Q: The target is UDP-glucose:(glucosyl) LPS alpha1,3-glucosyltransferase WaaO from Enterobacteriaceae.

Target sequence: MSAHYFNPQEMINKTIIFDERPAASVASSFHVSYGIDKNFLFGCGVSITSVLLHNNDVSFVFHVFIDAIPEADIQRLAQLAKSYRTCIQIHLVNCERLKALRRPKIGLLPCISVL

Starting nanobody sequence: QVQLQESGGGLVAAGGSLRLSCAASGNIDHIPRMGWYRQAPGKERELVASITSGGTTNYADSVKGRFTISRDNAKNTVYLAMASLKPEDTAVYYCAAIILNIGPDDPNVKTLYRYWGQGTQVTVSS

This is the structural model for those sequences.
């Protein structure tokens, strides 16, 4: 049996991409991942901002894995991407599919490292 | 809204062949990947085969050499040719597609969304 339940493409229902990077930076970006629920969105935003402020010469793609995200928080992440000329991808994951493949609880999303 | 319409399932004797088809329609800018999954009773859904818009394929080990995935990008259609079928291939087969849409108000915004078909039964008798 393949490692099906650890494949991020199998767990993701929808991805929203805010890509504000300069075109020259795209090929050399470092990838950073967060697996959170809605209660940690503020902390996630602070962490992204801190990474950007301390690494202003580095290009990043930030991956946020979450089961549901309020529209206001989507807009805040969009504005963060514009303000810092970075890429933020929001991956909406289905915890019911995780239960069918493996048994994480809704609200306790695994942190999935993506390249 | 996007719909995936499957066809081609049925009952077949062991050693036989079937060809599944799945056509995508609706609000589609691009389809980076299409594929087939299956779920047998009491088992988890598993990937059978996938194919990118550029033609790169991936197969589960259990079907390599027996199944062939292909797609027609002009028709937004994916096919699964199944040969040398075994009773253990019995399952509901689901079409899946990743749909890329570009935001109507901002081209820097893109959405990838996974859609599933309703499933088609394949039964292989011994």
């Amino acid at each position: 049996m393949s490692a099906h339940y650890f494949n991020p493409q199998e767990m993701i229902n929808k991805t929203i991409i805010f890509d504000e990077r300069p075109a020259a930076s795209v090929a050399s970006s470092f990838h950073v991942s967060y697996g959170i629920d809605k209660n940690f969105l503020f902390g996630c935003g602070v962490s992204i901002t801190s990474v950007l402020l301390h690494n202003n010469d580095v290009s990043f793609v930030f991956h946020v894995f979450i089961d549901a995200i309020p529209e206001a928080d989507i807009q805040r992440l969009a504005q963060l991407a514009k303000s810092y000329r970075t890429c933020i991808q929001i991956h909406l994951v289905n915890c019911e599919r995780l239960k069918a493949l493996r048994r994480p609880k809704i609200g306790l999303l695994p942190c999935i490292s993506v390249l | 809204q996007v719909q995936l319409q499957e066809s081609g399932g049925g009952l077949v004797a062991a050693g036989g062949s079937l060809r599944l088809s799945c056509a995508a329609s609706g609000n589609i800018d691009h389809i980076p990947r299409m594929g087939w999954y299956r779920q047998a009773p009491g088992k988890e859904r598993e990937l059978v085969a996938s194919i990118t818009s550029g033609g790169t394929t991936n197969y589960a080990d259990s079907v390599k050499g027996r199944f062939t995935i292909s797609r027609d990008n002009a028709k937004n259609t994916v096919y699964l040719a199944m040969a040398s079928l075994k009773p253990e291939d019995t399952a509901v087969y689901y079409c899946a597609a990743i749909i890329l849409n570009i935001g109507p108000d901002d081209p820097n915004v893109k959405t990838l969304y996974r859609y599933w078909g309703q499933g088609t039964q394949v039964t292989v008798s011994s």

A: All the structures and binding outcomes here come from prediction rather than measurement.

Q: The first trial makes D106E and Y113F in the nanobody's CDR3, numbering straight along each chain. D106 forms a salt bridge with target K82 and lies near the like-charged E20, while Y113 rests against target N13 and K14. What is the predicted effect on binding?

A: Negative, and strongly so. The variant finds no reliable placement on the target. Glutamate reaches farther than aspartate and phenylalanine lacks tyrosine's hydroxyl, but either change could be responsible.

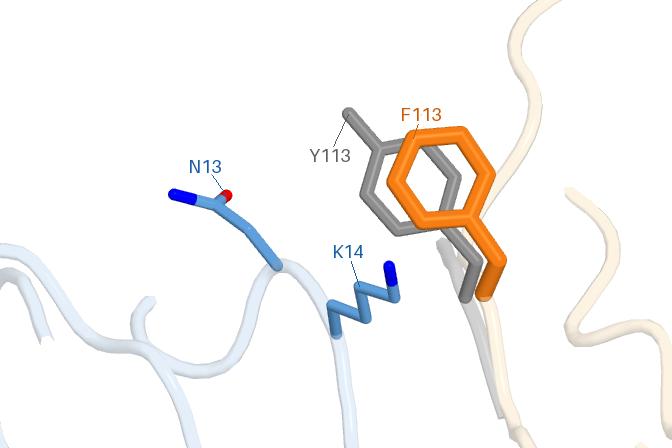
Y113F beside target N13 and K14, with the old side chain in gray, the new one in orange and target residues in blue. Each close-up shows one of several predicted models, with close polar atoms joined by dashes; the discussion ignores those that don't recur across predictions.

Q: In CDR3, V109 lies against target F18, and K110 touches target I17 and hydrogen bonds to it backbone to backbone. Is the V109W, K110Y variant worth synthesizing for tighter binding?

A: No, it is predicted to bind far worse, with no dependable docking. Two large rings may crowd the place where the backbones pair.

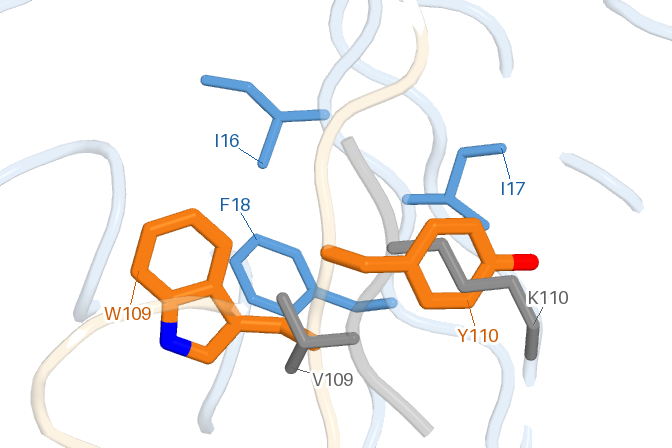
V109W and K110Y with target I16, I17 and F18.

Q: G103, in CDR3, has no lasting contact with the target. How does G103D compare with the running best?

A: It outperforms it in predicted affinity and is carried forward. D103 makes no lasting contact either, but binder N108 now packs against target D19. Replacing a flexible glycine may help settle the loop.

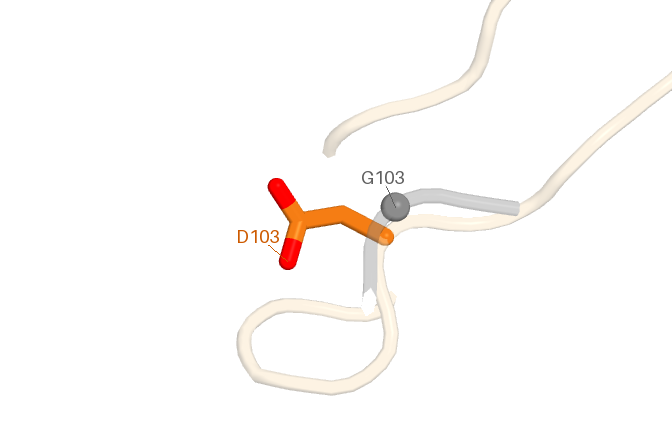
G103D, with no target residue near enough to draw.

Q: Would D106G with L112F count as affinity maturation? Binder D106 bridges to target K82, and L112, also in CDR3, pairs its backbone with target T15 and rests against it.

A: No, predicted affinity erodes sharply, and no convincing complex emerges. Glycine gives up the charge and loosens the loop, while phenylalanine adds bulk. Their effects cannot be separated.

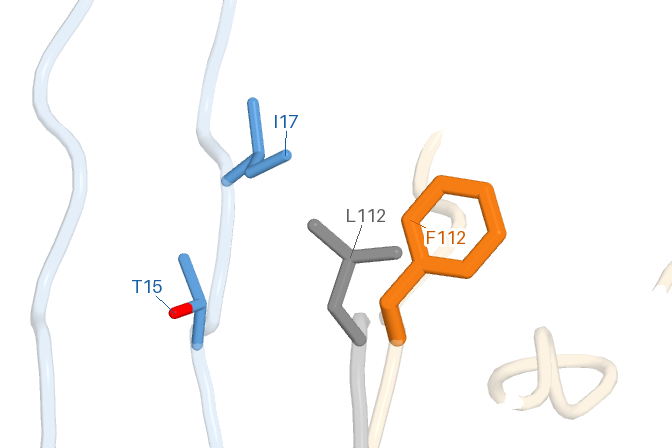
L112F overlaid on the earlier design's pose, with target T15 and I17.

Q: R114, in CDR3, hydrogen bonds to the backbone of target Q9 and pairs its own backbone with target N13. If the running best acquires R114D, which way does binding move?

A: Steeply downward, by prediction, leaving the nanobody's position uncertain. Arginine's long side chain can donate hydrogen bonds to backbone carbonyls. The short, negative aspartate cannot, which probably removes an anchor at Q9.

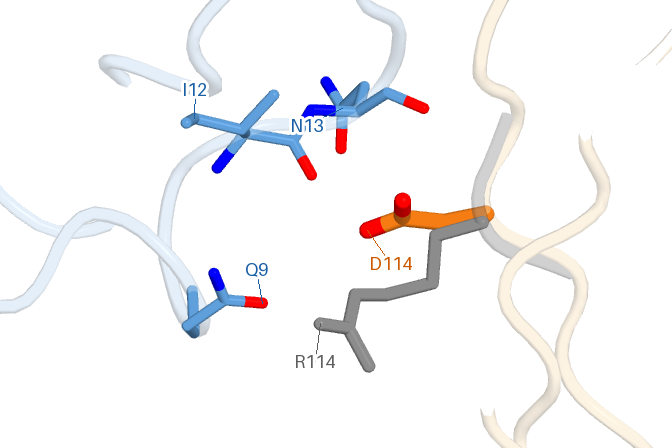
R114D overlaid on the earlier design's pose, with target Q9, I12 and N13.

Q: Binder D106 still sits by target K82 and E20, and Y113 against target N13 and K14. Does the nanobody bind better with D106Y and Y113L?

A: No, the prediction is far worse, without a trustworthy binding arrangement. Tyrosine cannot keep the salt bridge, and leucine offers K14 no polar partner. Either or both may matter.

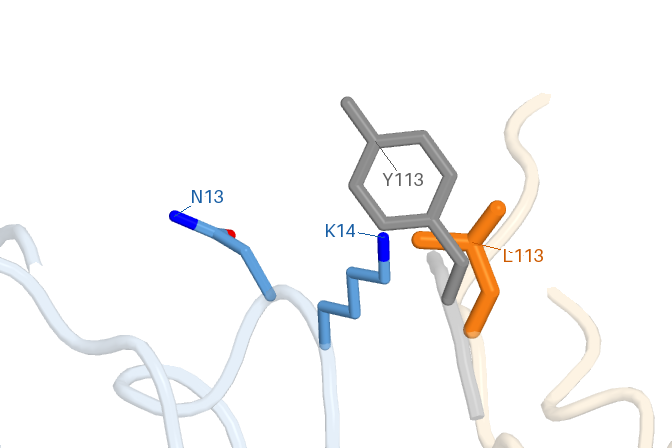
Y113L with target N13 and K14.

Q: H30 sits in CDR1 and has no regular contact with the target. What is the expected effect of H30Y on binding?

A: Strongly negative. The model can no longer place the nanobody with confidence, and the contacts do not explain why.

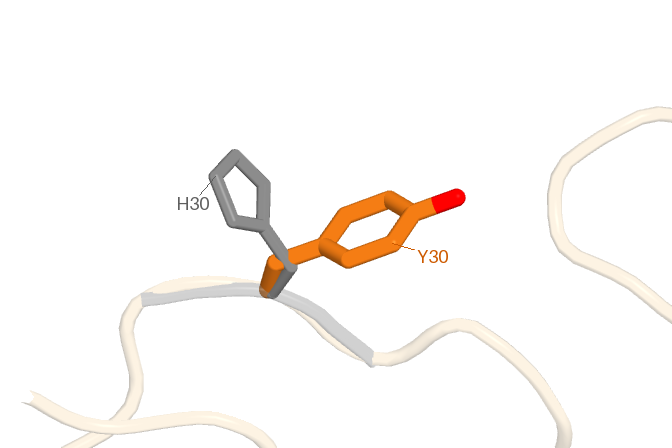
H30Y overlaid on the earlier design's pose, with no target residue near enough to draw.

Q: I102, in CDR3, also has no consistent hold on the target. Is I102T worth making?

A: No, its predicted binding is much worse, with no settled complex. Isoleucine might support the loop's shape in a way the smaller, polar threonine cannot, but the target contacts offer no explanation.

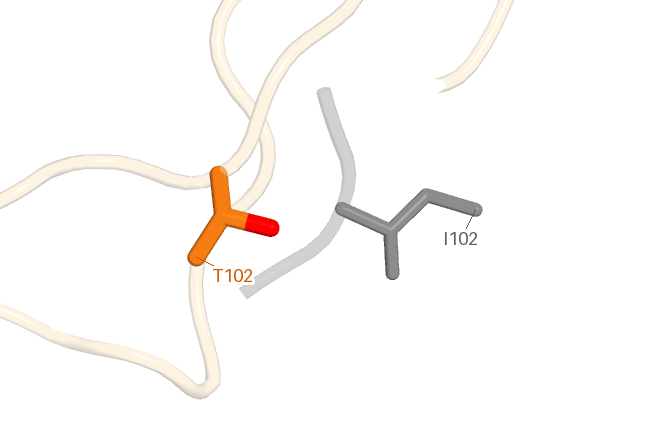
I102T overlaid on the earlier design's pose, with no target residue near enough to draw.

Q: Binder L112 lies along target T15, and R114 bonds to target Q9 and N13. How does L112T with R114G compare with the running best?

A: It falls far short in predicted affinity and has no reliable docking. Glycine, like aspartate earlier, cannot supply arginine's side-chain hydrogen bonds. That may be enough, though L112T could contribute.

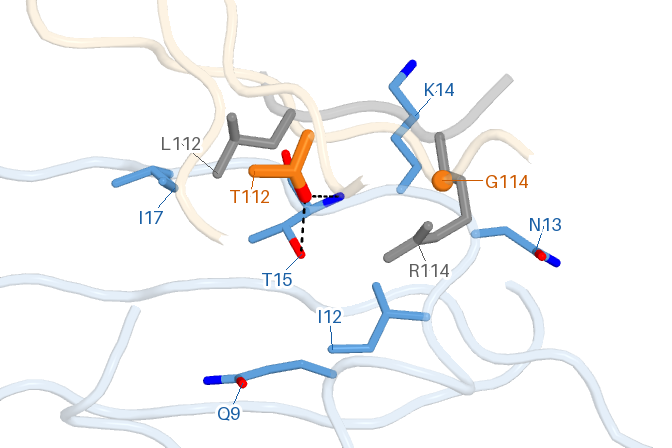
L112T and R114G with target Q9, I12, N13, K14, T15 and I17.

Q: Would D106N alone be an affinity-maturing mutation? The aspartate sits close to both target K82 and E20.

A: No, predicted affinity drops heavily and the placement becomes uncertain. Asparagine keeps roughly the same shape without the charge, so attraction to K82 or a role in shaping the loop seems to outweigh any repulsion from E20. Since D106E comes in an unsuccessful pair, charge alone may not suffice.

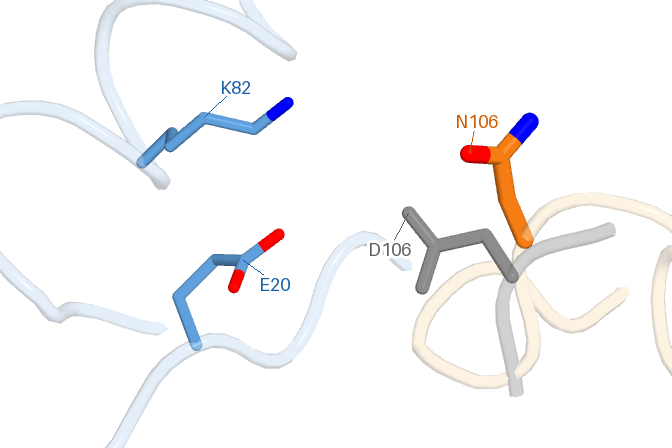
D106N with target E20 and K82.

Q: In CDR3, N101 has no persistent target contact, while K110 pairs with and packs against target I17. With N101Y and K110R, which way would binding move?

A: Upward, the prediction says, and both mutations join the running best. R110 keeps the I17 contacts and adds a salt bridge to target D19, while Y101 makes no steady contact. The nanobody shifts, with binder R114 gaining a hydrogen bond to the backbone of target I12 and binder T111 losing touch with target I16. Arginine's broad charged tip may suit D19, but neither mutation is tested alone.

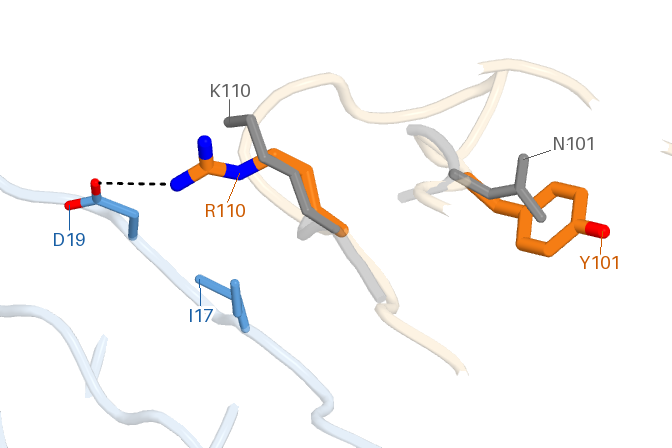
N101Y and K110R with target I17 and D19.

Q: Binder Y113 now hydrogen bonds to target K14 as well as leaning on it. Is binding better with Y113K?

A: No, it is predicted to be far worse, and no credible complex forms. The mutation puts a positive charge beside the target's lysine, so repulsion is a likely cause.

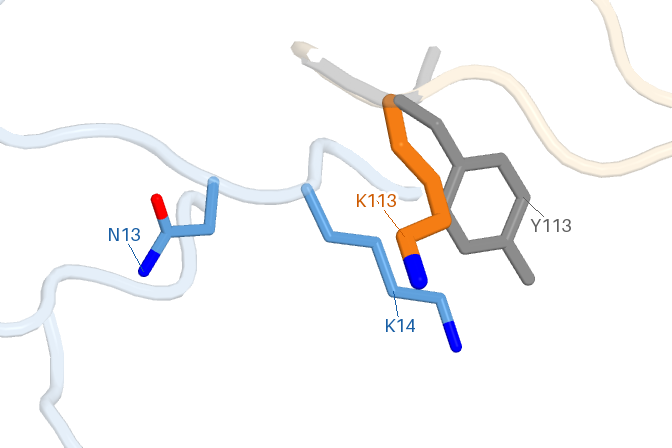
Y113K overlaid on the earlier design's pose, with target N13 and K14.

Q: In the running best, binder D106 lies near target E20, with no K82 bridge apparent, and Y113 bonds to target K14. What is the predicted effect of D106P with Y113F?

A: Negative, by a wide margin, with no clear docking position. Proline constrains the backbone and removes the charge, while phenylalanine lacks the hydroxyl to bond with K14. Both trials containing Y113F also alter D106, so its own effect stays unknown.

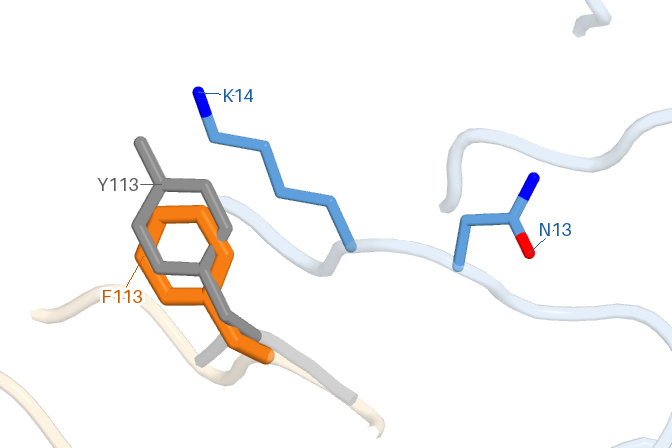
Y113F with target N13 and K14.

Q: P32, in CDR1, has no stable target contact, and binder Y113 still packs on and bonds to target K14. Is the P32E, Y113E variant worth synthesizing?

A: Yes, likely so. It is predicted to bind better and becomes the running best. E113 still lies against K14 and now forms a salt bridge with it, although binder L112 stops packing on target T15. E32 makes no lasting contact. Charge pairing fits the opposite result with Y113K, but P32E may share the credit.

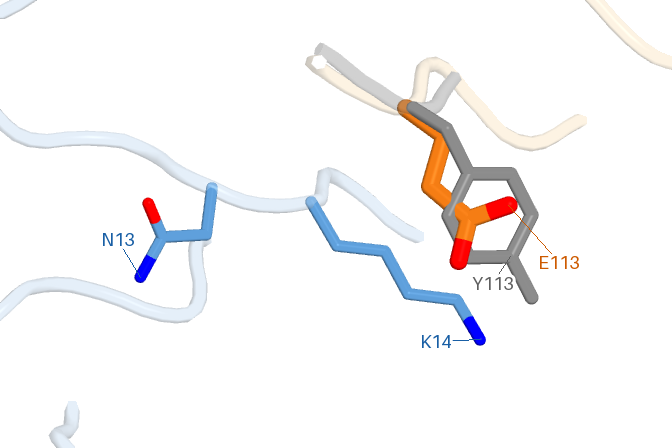
Y113E with target N13 and K14.

Q: Neither H30 in CDR1 nor T57 in CDR2 keeps contact with the target. How does H30Y with T57I compare with the running best?

A: It matches it closely in predicted affinity, and is not kept. Neither new residue engages the target. H30Y alone is very costly in the earlier design, so its effect may depend on T57I or on the mutations adopted since.

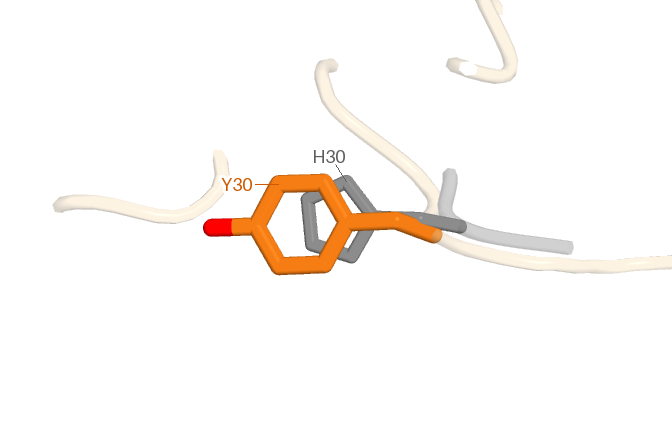
H30Y, with no target residue near enough to draw.

Q: In CDR3, N108 pairs its backbone with target D19, hydrogen bonds to target E20 and packs against both. R110 holds target I17, though its D19 bridge no longer shows. Would N108Y with R110Y mature affinity?

A: No, the computed affinity falls greatly, and the complex is poorly defined. Two bulky rings may fit badly where a compact amide and a positive side chain face an acidic patch. This variant shares a tyrosine at 110 with an earlier unsuccessful pair, but neither isolates it.

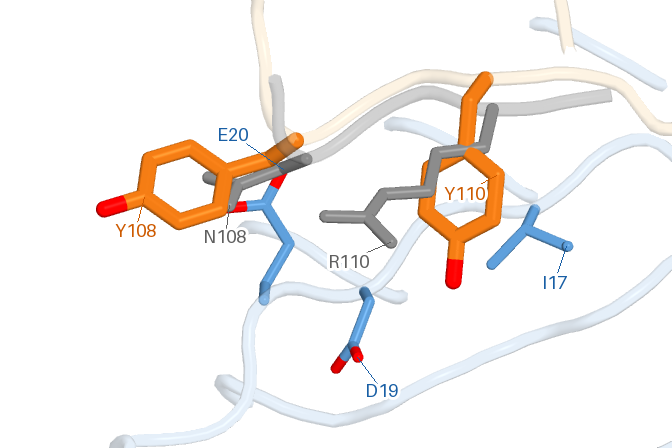
N108Y and R110Y with target I17, D19 and E20.

Q: Binder V109 rests on target F18, and R110 on target I17. If the running best acquires V109L and R110L, where does binding go?

A: Far downward, in the prediction. Yet L109 still touches F18, L110 keeps both the packing and the backbone bond with I17, and binder L112 regains target T15. These contacts do not explain the drop. Losing the positive charge near D19, or valine's preference for an extended backbone, might.

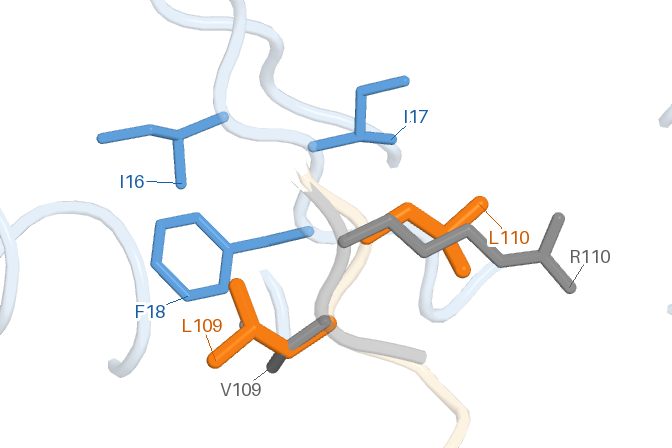
V109L and R110L with target I16, I17 and F18.

Q: Which design is best overall?

A: The one carrying P32E, N101Y, G103D, K110R and Y113E. It is predicted to bind far better than the start, with moderate confidence in the modelled interface.

Its sequence: QVQLQESGGGLVAAGGSLRLSCAASGNIDHIERMGWYRQAPGKERELVASITSGGTTNYADSVKGRFTISRDNAKNTVYLAMASLKPEDTAVYYCAAIILYIDPDDPNVRTLERYWGQGTQVTVSS

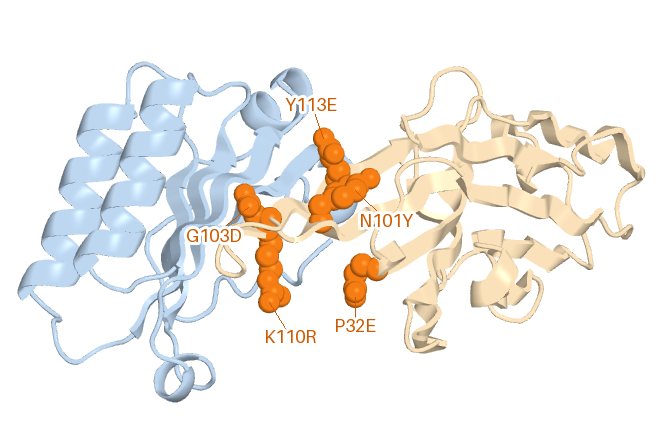
The final complex, with the target in pale blue, the nanobody in pale orange and the side chains that differ from the start as orange spheres.

Q: What does this target want from a binder?

A: The predictions favor a CDR3 that runs alongside the target strand from N13 to D19. Binder N108, R110, L112 and R114 make backbone hydrogen bonds to target D19, I17, T15 and N13, respectively. Between them, binder V109 packs on target F18, and T111 on target K14 and I16.

For side chains, they favor aspartate at 106, which bridges to target K82 in the final model, and arginine at 114, reaching the backbone of target Q9 and I12. Evidence from paired mutations also points to glutamate at 113 opposite target K14, a long positive residue at 110, and keeping the compact N108 and V109. Off the interface, aspartate is preferred to glycine at 103, and isoleucine to threonine at 102.

They argue against neutralizing D106, placing a positive charge at 113 or shortening R114. Every variant that adds an aromatic ring at 108, 109, 110 or 112 also has much worse predicted binding, though each of those carries two mutations.